How do you grip a surface where greasy side chains sit right beside charged loops? A binder must cover the first kind of chemistry without stranding the second away from water. That is the problem posed by this Roadblock/LAMTOR2 domain-containing protein, from bacterial candidate phyla.

Target sequence: MEDIGNILKEIGEKIPGCEFVSLVGKDGLTVLSHTIETRYDTGLVDAEMANIFNACRMAESGIGLKKQVELIWVTGSNFFVLYPIGDDYFLYMVLGVERSNPGLARVELRRASKRIKEFITG

The starting design, a helical minibinder of 72 residues: DIEEILEKIEKYLNKLEEDNDDDGGDERLSYLIGAAKLQIKIYFSAFENGASPEELAEILENIAKALARIQQ

A model of the two together, with the target as the first chain:
Amino acid sequence: MEDIGNILKEIGEKIPGCEFVSLVGKDGLTVLSHTIETRYDTGLVDAEMANIFNACRMAESGIGLKKQVELIWVTGSNFFVLYPIGDDYFLYMVLGVERSNPGLARVELRRASKRIKEFITG
Amino acid sequence: DIEEILEKIEKYLNKLEEDNDDDGGDERLSYLIGAAKLQIKIYFSAFENGASPEELAEILENIAKALARIQQ
């Protein structure tokens, strides 16, 4: 059986600029997290990202869009990359705006999200 | 034996999920049951992969939290 905790550790440590990576339920509670280095309360960030995830779901339904496949959110402080995992979970990463590689983050999170989905459903 | 207790809890959660589905299904309860089952699955995966006692204890805390949310 795959160790999804090691998946988070591997991608967090591989991707330049990663501050932390979390697997979060739609209720805002952390399932698993791996922190490299961050000034944030990661539990608080997980909860705020769940608010964003749920808002996207509401907008998709209200507009009649197909479900979200990826969210990229660029702020003055950090780069955020998020992949939904089914209807109930999401995987996301927080990166610094300097000396980071969001392109690699997108590739690795997409791959990891598929592996984690298989773990959850398998 | 912790693993044996978790297996019994998992069977109980499966039954609770069946009962919820038969009653027309409360989506929030369905989610909470799934979240608890996921934490138990993470425990067994970590156990199989030789996780430390400290790591396993953290997952047990997460399982307890998930079960408590079902009871609310």

All structures here are computed models, and all outcomes are predictions, not measurements. Every replacement is made in the binder, and each mutant is compared with the baseline, the best design up to that point.

## Mutant 1: positions 38 and 69

Problem: Say we engineer Leu38Asp/Arg69Trp. Leu38, on helix 2, nestles against target Val31, Tyr89, Phe119 and Ile120; Arg69, on helix 3, salt-bridges target Asp27 and touches Leu29. Gain, loss, or no real change?

Solution: A large predicted loss. No convincing bound arrangement emerges. Burying a charge at 38 is a likely cause, though the tryptophan may contribute.

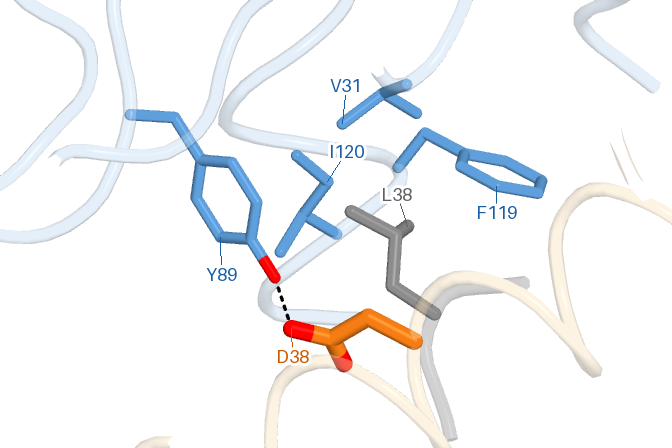
Leu38Asp beside target Val31, Tyr89, Phe119 and Ile120, with the old side chain gray, the new one orange and target residues blue. Only one of the repeated predictions is pictured each time, with dashes for its possible hydrogen bonds; the text counts only contacts that most of the models share.

## Mutant 2: positions 41, 42 and 69

Problem: True or false: Lys41Tyr/Ile42His/Arg69Val strengthens binding. Lys41 hydrogen-bonds to the target backbone at Phe119 and Gly122, Ile42 touches target Ile4, Leu32 and Phe119, and Arg69 pairs with target Asp27.

Solution: False; predicted binding gets much weaker. The binder cannot be placed reliably, perhaps because polar links and a greasy contact are disturbed together.

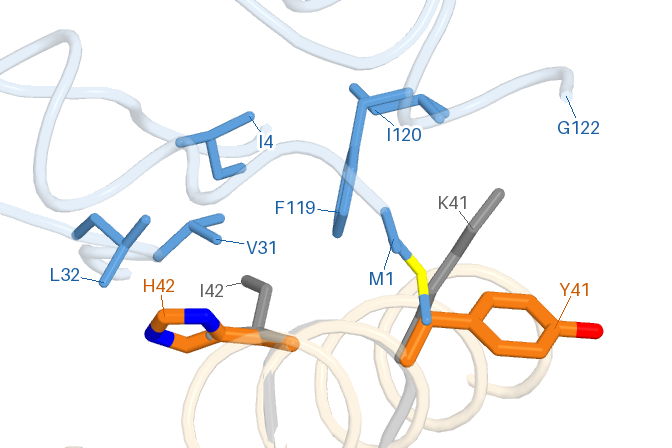
Lys41Tyr/Ile42His overlaid on the baseline pose, near target Ile4, Leu32, Phe119 and Gly122.

## Mutant 3: positions 38, 45 and 49

Problem: If we introduce Leu38Ile/Ser45Ile/Asn49Asp, should the binder improve? Leu38 covers the hydrophobic patch, while Ser45 and Asn49 hydrogen-bond to the target backbone at Glu2 and Met1, respectively.

Solution: No, expect a steep decline. Ile38 misses target Val31 and Phe119, both hydrogen bonds vanish, and Asp49 sits near target Asp3. Poorer packing and charge repulsion probably add up.

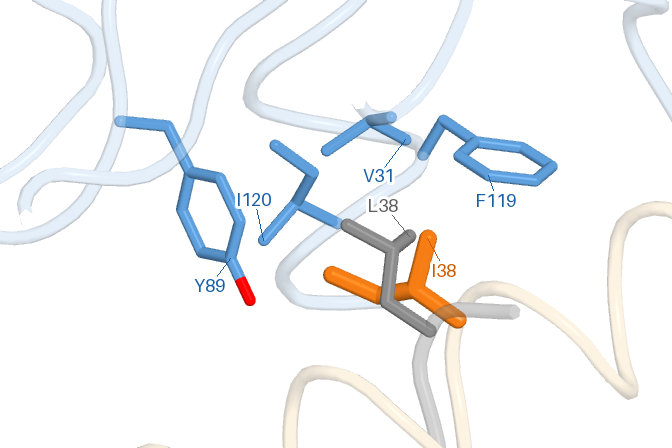
Leu38Ile with target Val31, Tyr89, Phe119 and Ile120.

## Mutant 4: positions 31, 42 and 49

Problem: Say we make Tyr31Met/Ile42Lys/Asn49Ser. Tyr31 lies against target Lys26, Asp88 and Tyr89 and hydrogen-bonds to Asp27; Ile42 has greasy partners, and Asn49 holds target Met1. Gain, loss, or no real change?

Solution: A heavy predicted loss. The model finds no dependable complex, plausibly in part because lysine brings charge into a nonpolar spot.

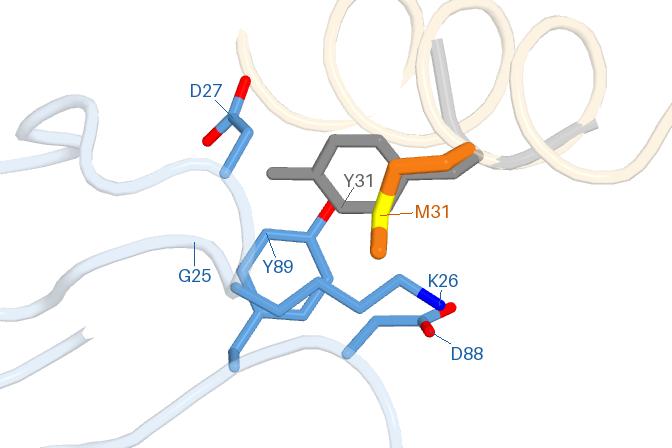
Tyr31Met overlaid on the baseline pose, near target Lys26, Asp27, Asp88 and Tyr89.

## Mutant 5: positions 41, 42 and 49

Problem: True or false: Lys41Glu/Ile42Asn/Asn49Gln strengthens binding. Lys41 and Ile42 both lean on target Phe119, and Asn49 on target Asp3.

Solution: False; modelled binding is far weaker. The binder's placement becomes uncertain. Glutamate cannot donate lysine's hydrogen bonds and asparagine is polar, so either could be responsible.

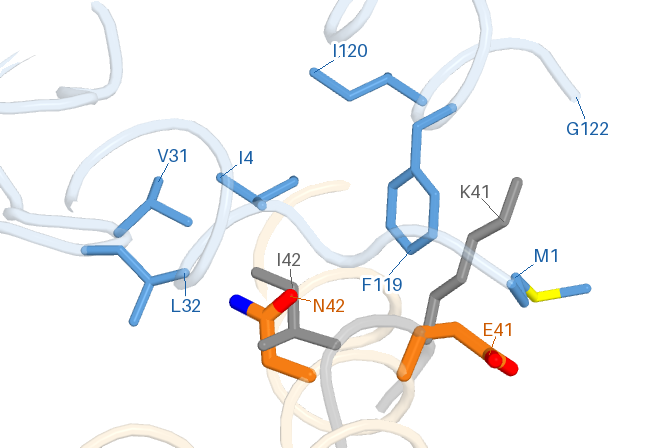
Lys41Glu/Ile42Asn with target Met1, Ile4, Leu32, Phe119 and Gly122.

## Mutant 6: position 38

Problem: If we introduce Leu38Val alone, should we expect improvement? The leucine spans target Val31, Tyr89, Phe119 and Ile120.

Solution: No, expect a decline. Valine reaches only Ile120, and binder Ile42 slips off target Ile4 and Leu32. Being hydrophobic is apparently not enough here: reach and shape matter too.

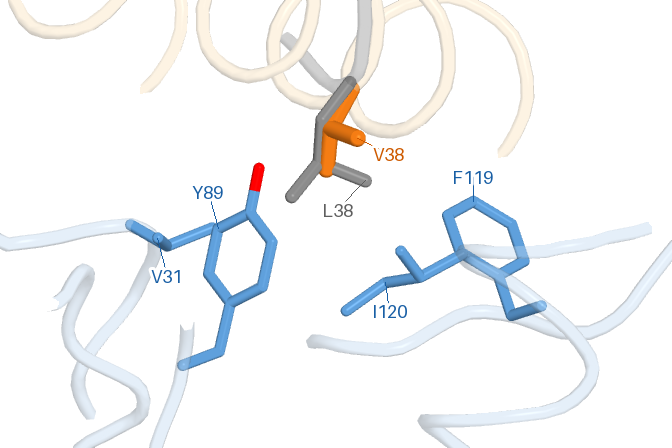
Leu38Val facing target Val31, Tyr89, Phe119 and Ile120.

## Mutant 7: position 35

Problem: Say we engineer Ala35Leu into helix 2, where alanine only grazes target Tyr89. Gain, loss, or no real change?

Solution: A predicted gain, and Ala35Leu joins the baseline. Leucine rests on target Leu29, and its backbone hydrogen-bonds to target Tyr89. The larger side chain probably fills unused hydrophobic space, though neighboring contacts also shift.

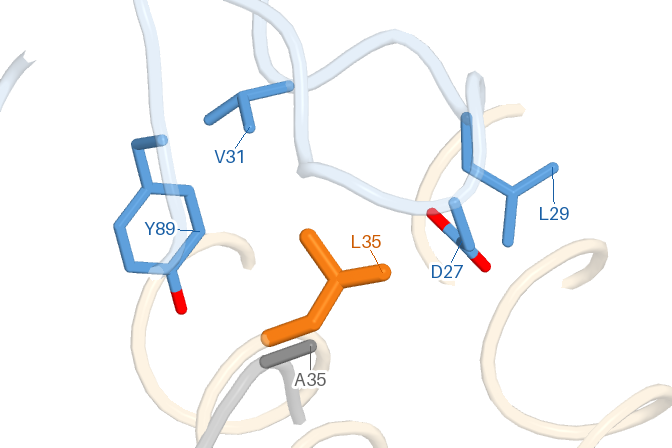
Ala35Leu with target Asp27, Leu29, Val31 and Tyr89.

## Mutant 8: position 58

Problem: True or false: Glu58Ile strengthens binding. This helix 3 glutamate just brushes target Ser33.

Solution: False; predicted binding gets weaker. Isoleucine finds no lasting partner, and binder Ile59 loses its contact with target Leu32, suggesting an indirect cost.

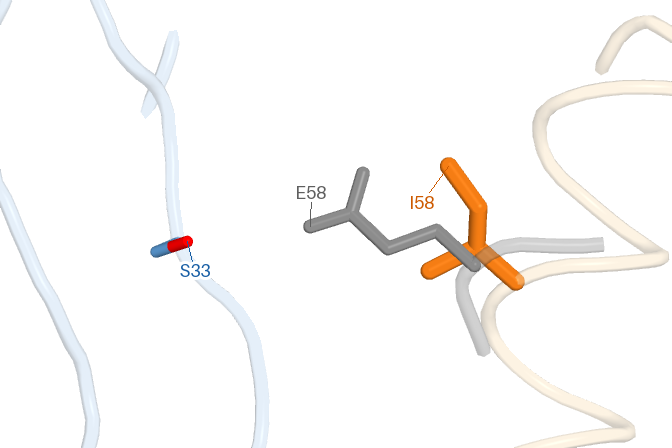
Glu58Ile near target Ser33.

## Mutant 9: positions 39 and 69

Problem: If we introduce Gln39Ile/Arg69Lys, should the binder improve? Gln39, on helix 2, touches target Val31 and hydrogen-bonds to the Thr30 backbone; Arg69 engages target Asp27 and Leu29.

Solution: Yes, improvement is expected, and both replacements carry forward. Ile39 keeps target Val31 and Lys69 keeps target Leu29, while the hydrogen bond and salt bridge go. A nonpolar partner may suit Val31 better, but neither replacement is tested alone.

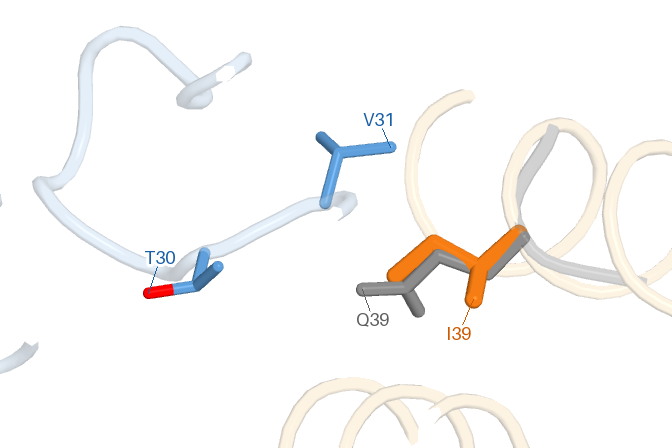
Gln39Ile beside target Thr30 and Val31.

## Mutant 10: positions 31, 45 and 69

Problem: Say we make Tyr31Asp/Ser45Leu/Lys69Trp. Tyr31 hydrogen-bonds to target Lys26 and Asp27, Ser45 bonds to target Glu2, and Lys69 touches target Leu29. Gain, loss, or no real change?

Solution: A large predicted loss. Asp31 salt-bridges target Lys26 but approaches the target's negative Asp88. Leu45 forfeits serine's hydrogen bond, while Trp69 still meets target Leu29. The new bridge seemingly cannot repay the losses.

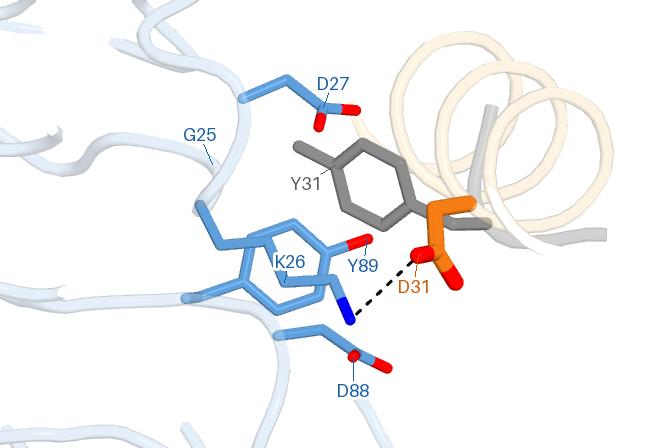
Tyr31Asp with target Lys26, Asp27 and Asp88.

## Mutant 11: positions 12, 30 and 42

Problem: True or false: Tyr12Ala/Ser30Lys/Ile42Val strengthens binding. Tyr12 (helix 1) and Ser30 (helix 2) make no consistent target contact; Ile42 touches target Ile4 and Phe119.

Solution: True, predicted binding improves, and all three enter the baseline. Val42 keeps both partners, while Ala12 and Lys30 stay off the interface. Binder Ser45 trades target Glu2 for a hydrogen bond to Asp3, which also bonds to the binder's Ala46 backbone. The helix may settle differently, but no single replacement can take credit.

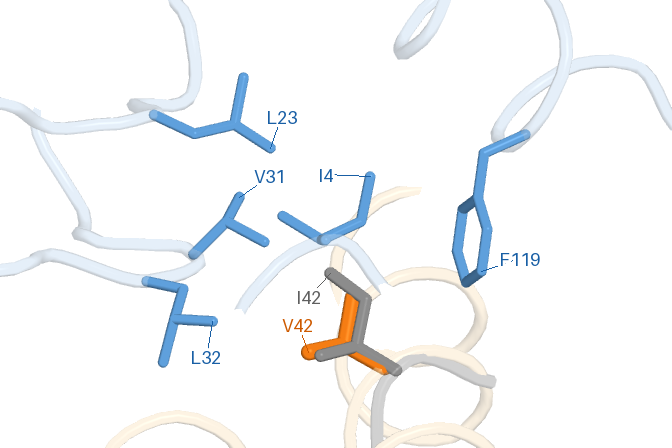
Ile42Val among target Ile4, Val31, Leu32 and Phe119.

## Mutant 12: position 38

Problem: If we introduce Leu38Glu, should we expect improvement? Leu38 still contacts target Val31, Tyr89, Phe119 and Ile120.

Solution: No, expect a sharp decline. Glutamate reaches only Tyr89 and Ile120, and stripping water from its charge is probably expensive.

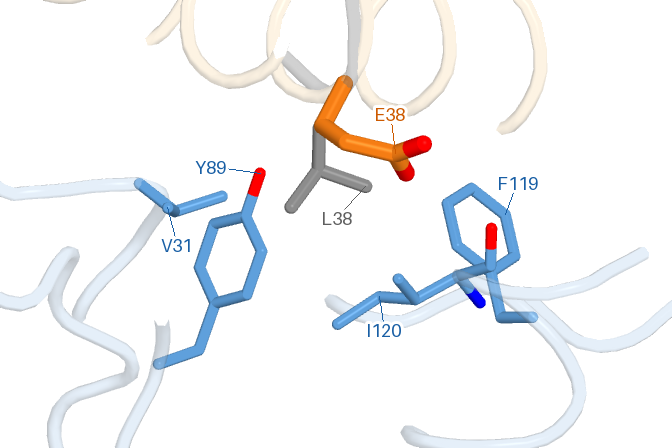
Leu38Glu against target Val31, Tyr89, Phe119 and Ile120.

## Mutant 13: position 38

Problem: Say we engineer Leu38Asp by itself, at that same hydrophobic patch. Gain, loss, or no real change?

Solution: A large predicted loss. Aspartate touches and hydrogen-bonds to target Tyr89 but abandons the rest of the patch. This replacement alone could account for much of the first mutant's decline.

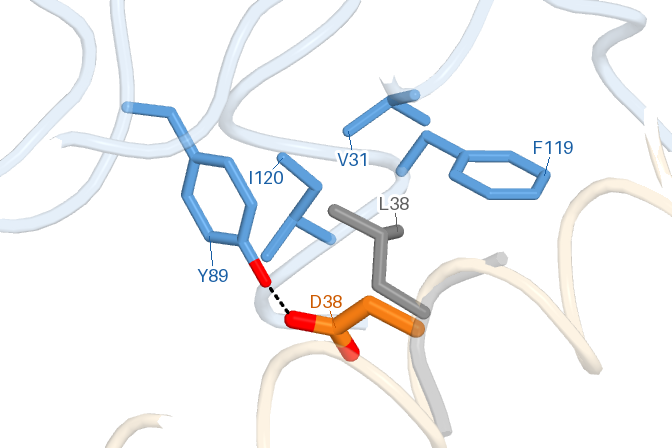
Leu38Asp with target Val31, Tyr89, Phe119 and Ile120.

## Mutant 14: position 10

Problem: True or false: Glu10Phe strengthens binding. Glu10, on helix 1, has no regular partner on the target.

Solution: False; predicted binding is essentially unchanged, so the baseline stands. Phenylalanine does not engage the target either, which likely explains the result.

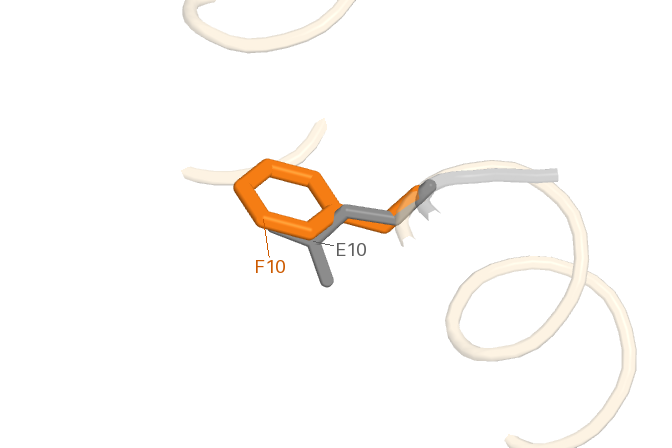
Glu10Phe, with no target residue near enough to draw.

## Mutant 15: position 41

Problem: If we introduce Lys41Arg, should the binder improve? Lys41 lies along target Phe119 and hydrogen-bonds to the backbone there and at Gly122.

Solution: No, expect no meaningful change; lysine stays. Arginine keeps Phe119 and swaps the Gly122 bond for one to the target's Ile120 backbone. Either long, positive donor seems to serve.

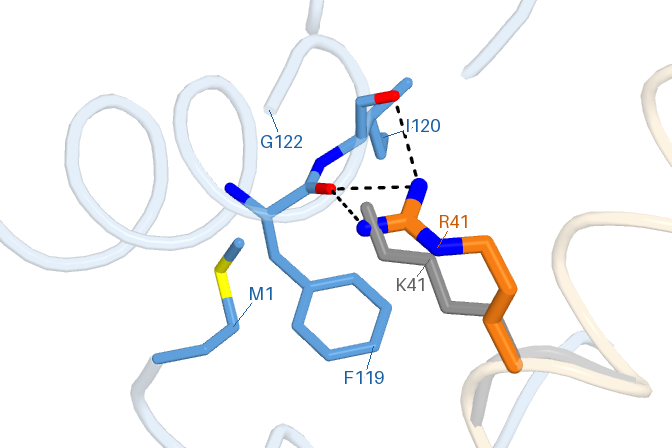
Lys41Arg beside target Phe119, Ile120 and Gly122.

## Mutant 16: positions 31 and 45

Problem: Say we make Tyr31Met/Ser45Tyr. Tyr31 grips the target loop from Gly25 to Asp27, and Ser45 hydrogen-bonds to target Asp3. Gain, loss, or no real change?

Solution: A major predicted loss. Met31 still touches the loop and Tyr45 meets target Met1 and Phe119, but neither keeps its predecessor's hydrogen bonding. Packing alone appears a poor substitute.

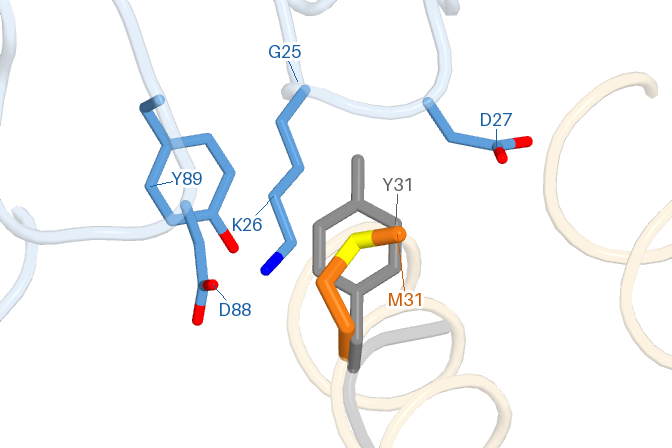
Tyr31Met with target Gly25, Lys26, Asp27 and Asp88.

## Mutant 17: positions 31 and 66

Problem: True or false: Tyr31Phe/Ala66Glu strengthens binding. Tyr31 hydrogen-bonds to that same loop; Ala66, on helix 3, scarcely reaches target Leu29.

Solution: False; computed binding is much weaker. Phe31 preserves the packing without the hydrogen bonds, and Glu66 touches target Leu29 but brings its charge near target Asp27. The missing hydroxyl, the repulsion or both could be to blame.

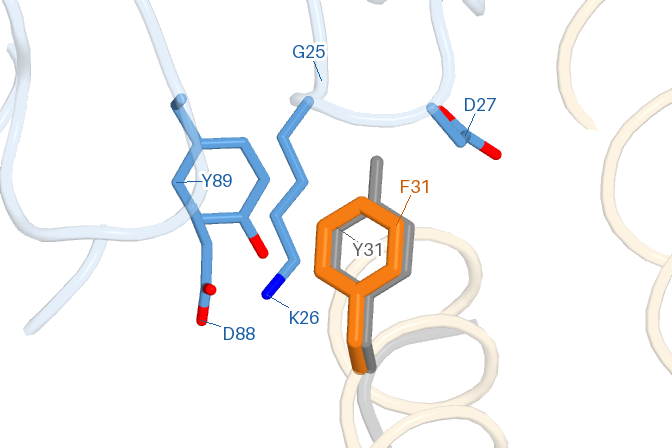
Tyr31Phe beside target Gly25, Lys26, Asp27 and Asp88.

## What this target wants

The best design is mutant 11, which carries Tyr12Ala/Ser30Lys/Ala35Leu/Gln39Ile/Ile42Val/Arg69Lys and is predicted to bind far better than the start.

Final sequence: DIEEILEKIEKALNKLEEDNDDDGGDERLKYLIGLAKLIIKVYFSAFENGASPEELAEILENIAKALAKIQQ

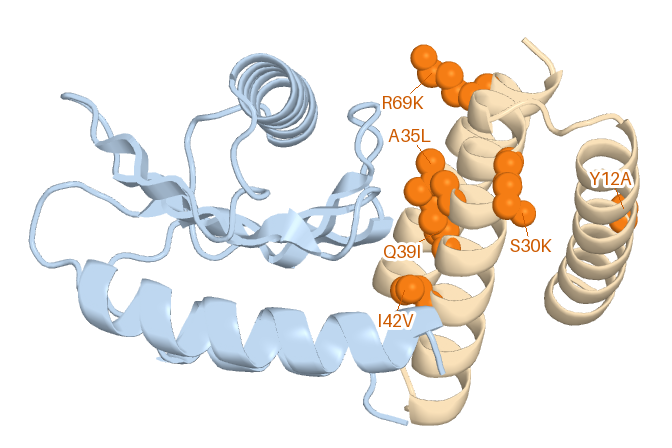
The final complex, with the target pale blue, the binder pale orange and side chains that differ from the start as orange spheres.

The predictions favor a hydrophobic stripe along binder helix 2. Its center is Leu38, which spans target Val31, Tyr89, Phe119 and Ile120 as no tested alternative does. Leu35 extends the stripe to target Leu29, with Ile39 and Val42 supplying compact nonpolar neighbors.

Around the stripe, they favor hydrogen-bond donors: Tyr31 for the target's Lys26 and Asp27, lysine or arginine at 41 for its C-terminal backbone, and a small serine at 45 for its Asp3. The case for 31 and 45 rests on combined replacements. Helix 3 adds support, including binder Glu55 with target Lys9 and binder Ile59 with target Leu32.

The models argue most clearly against shortening Leu38 or making it acidic. More tentatively, they discourage polar residues at 42, bulk at 45, and negative charges facing the target's Asp3, Asp27 or Asp88.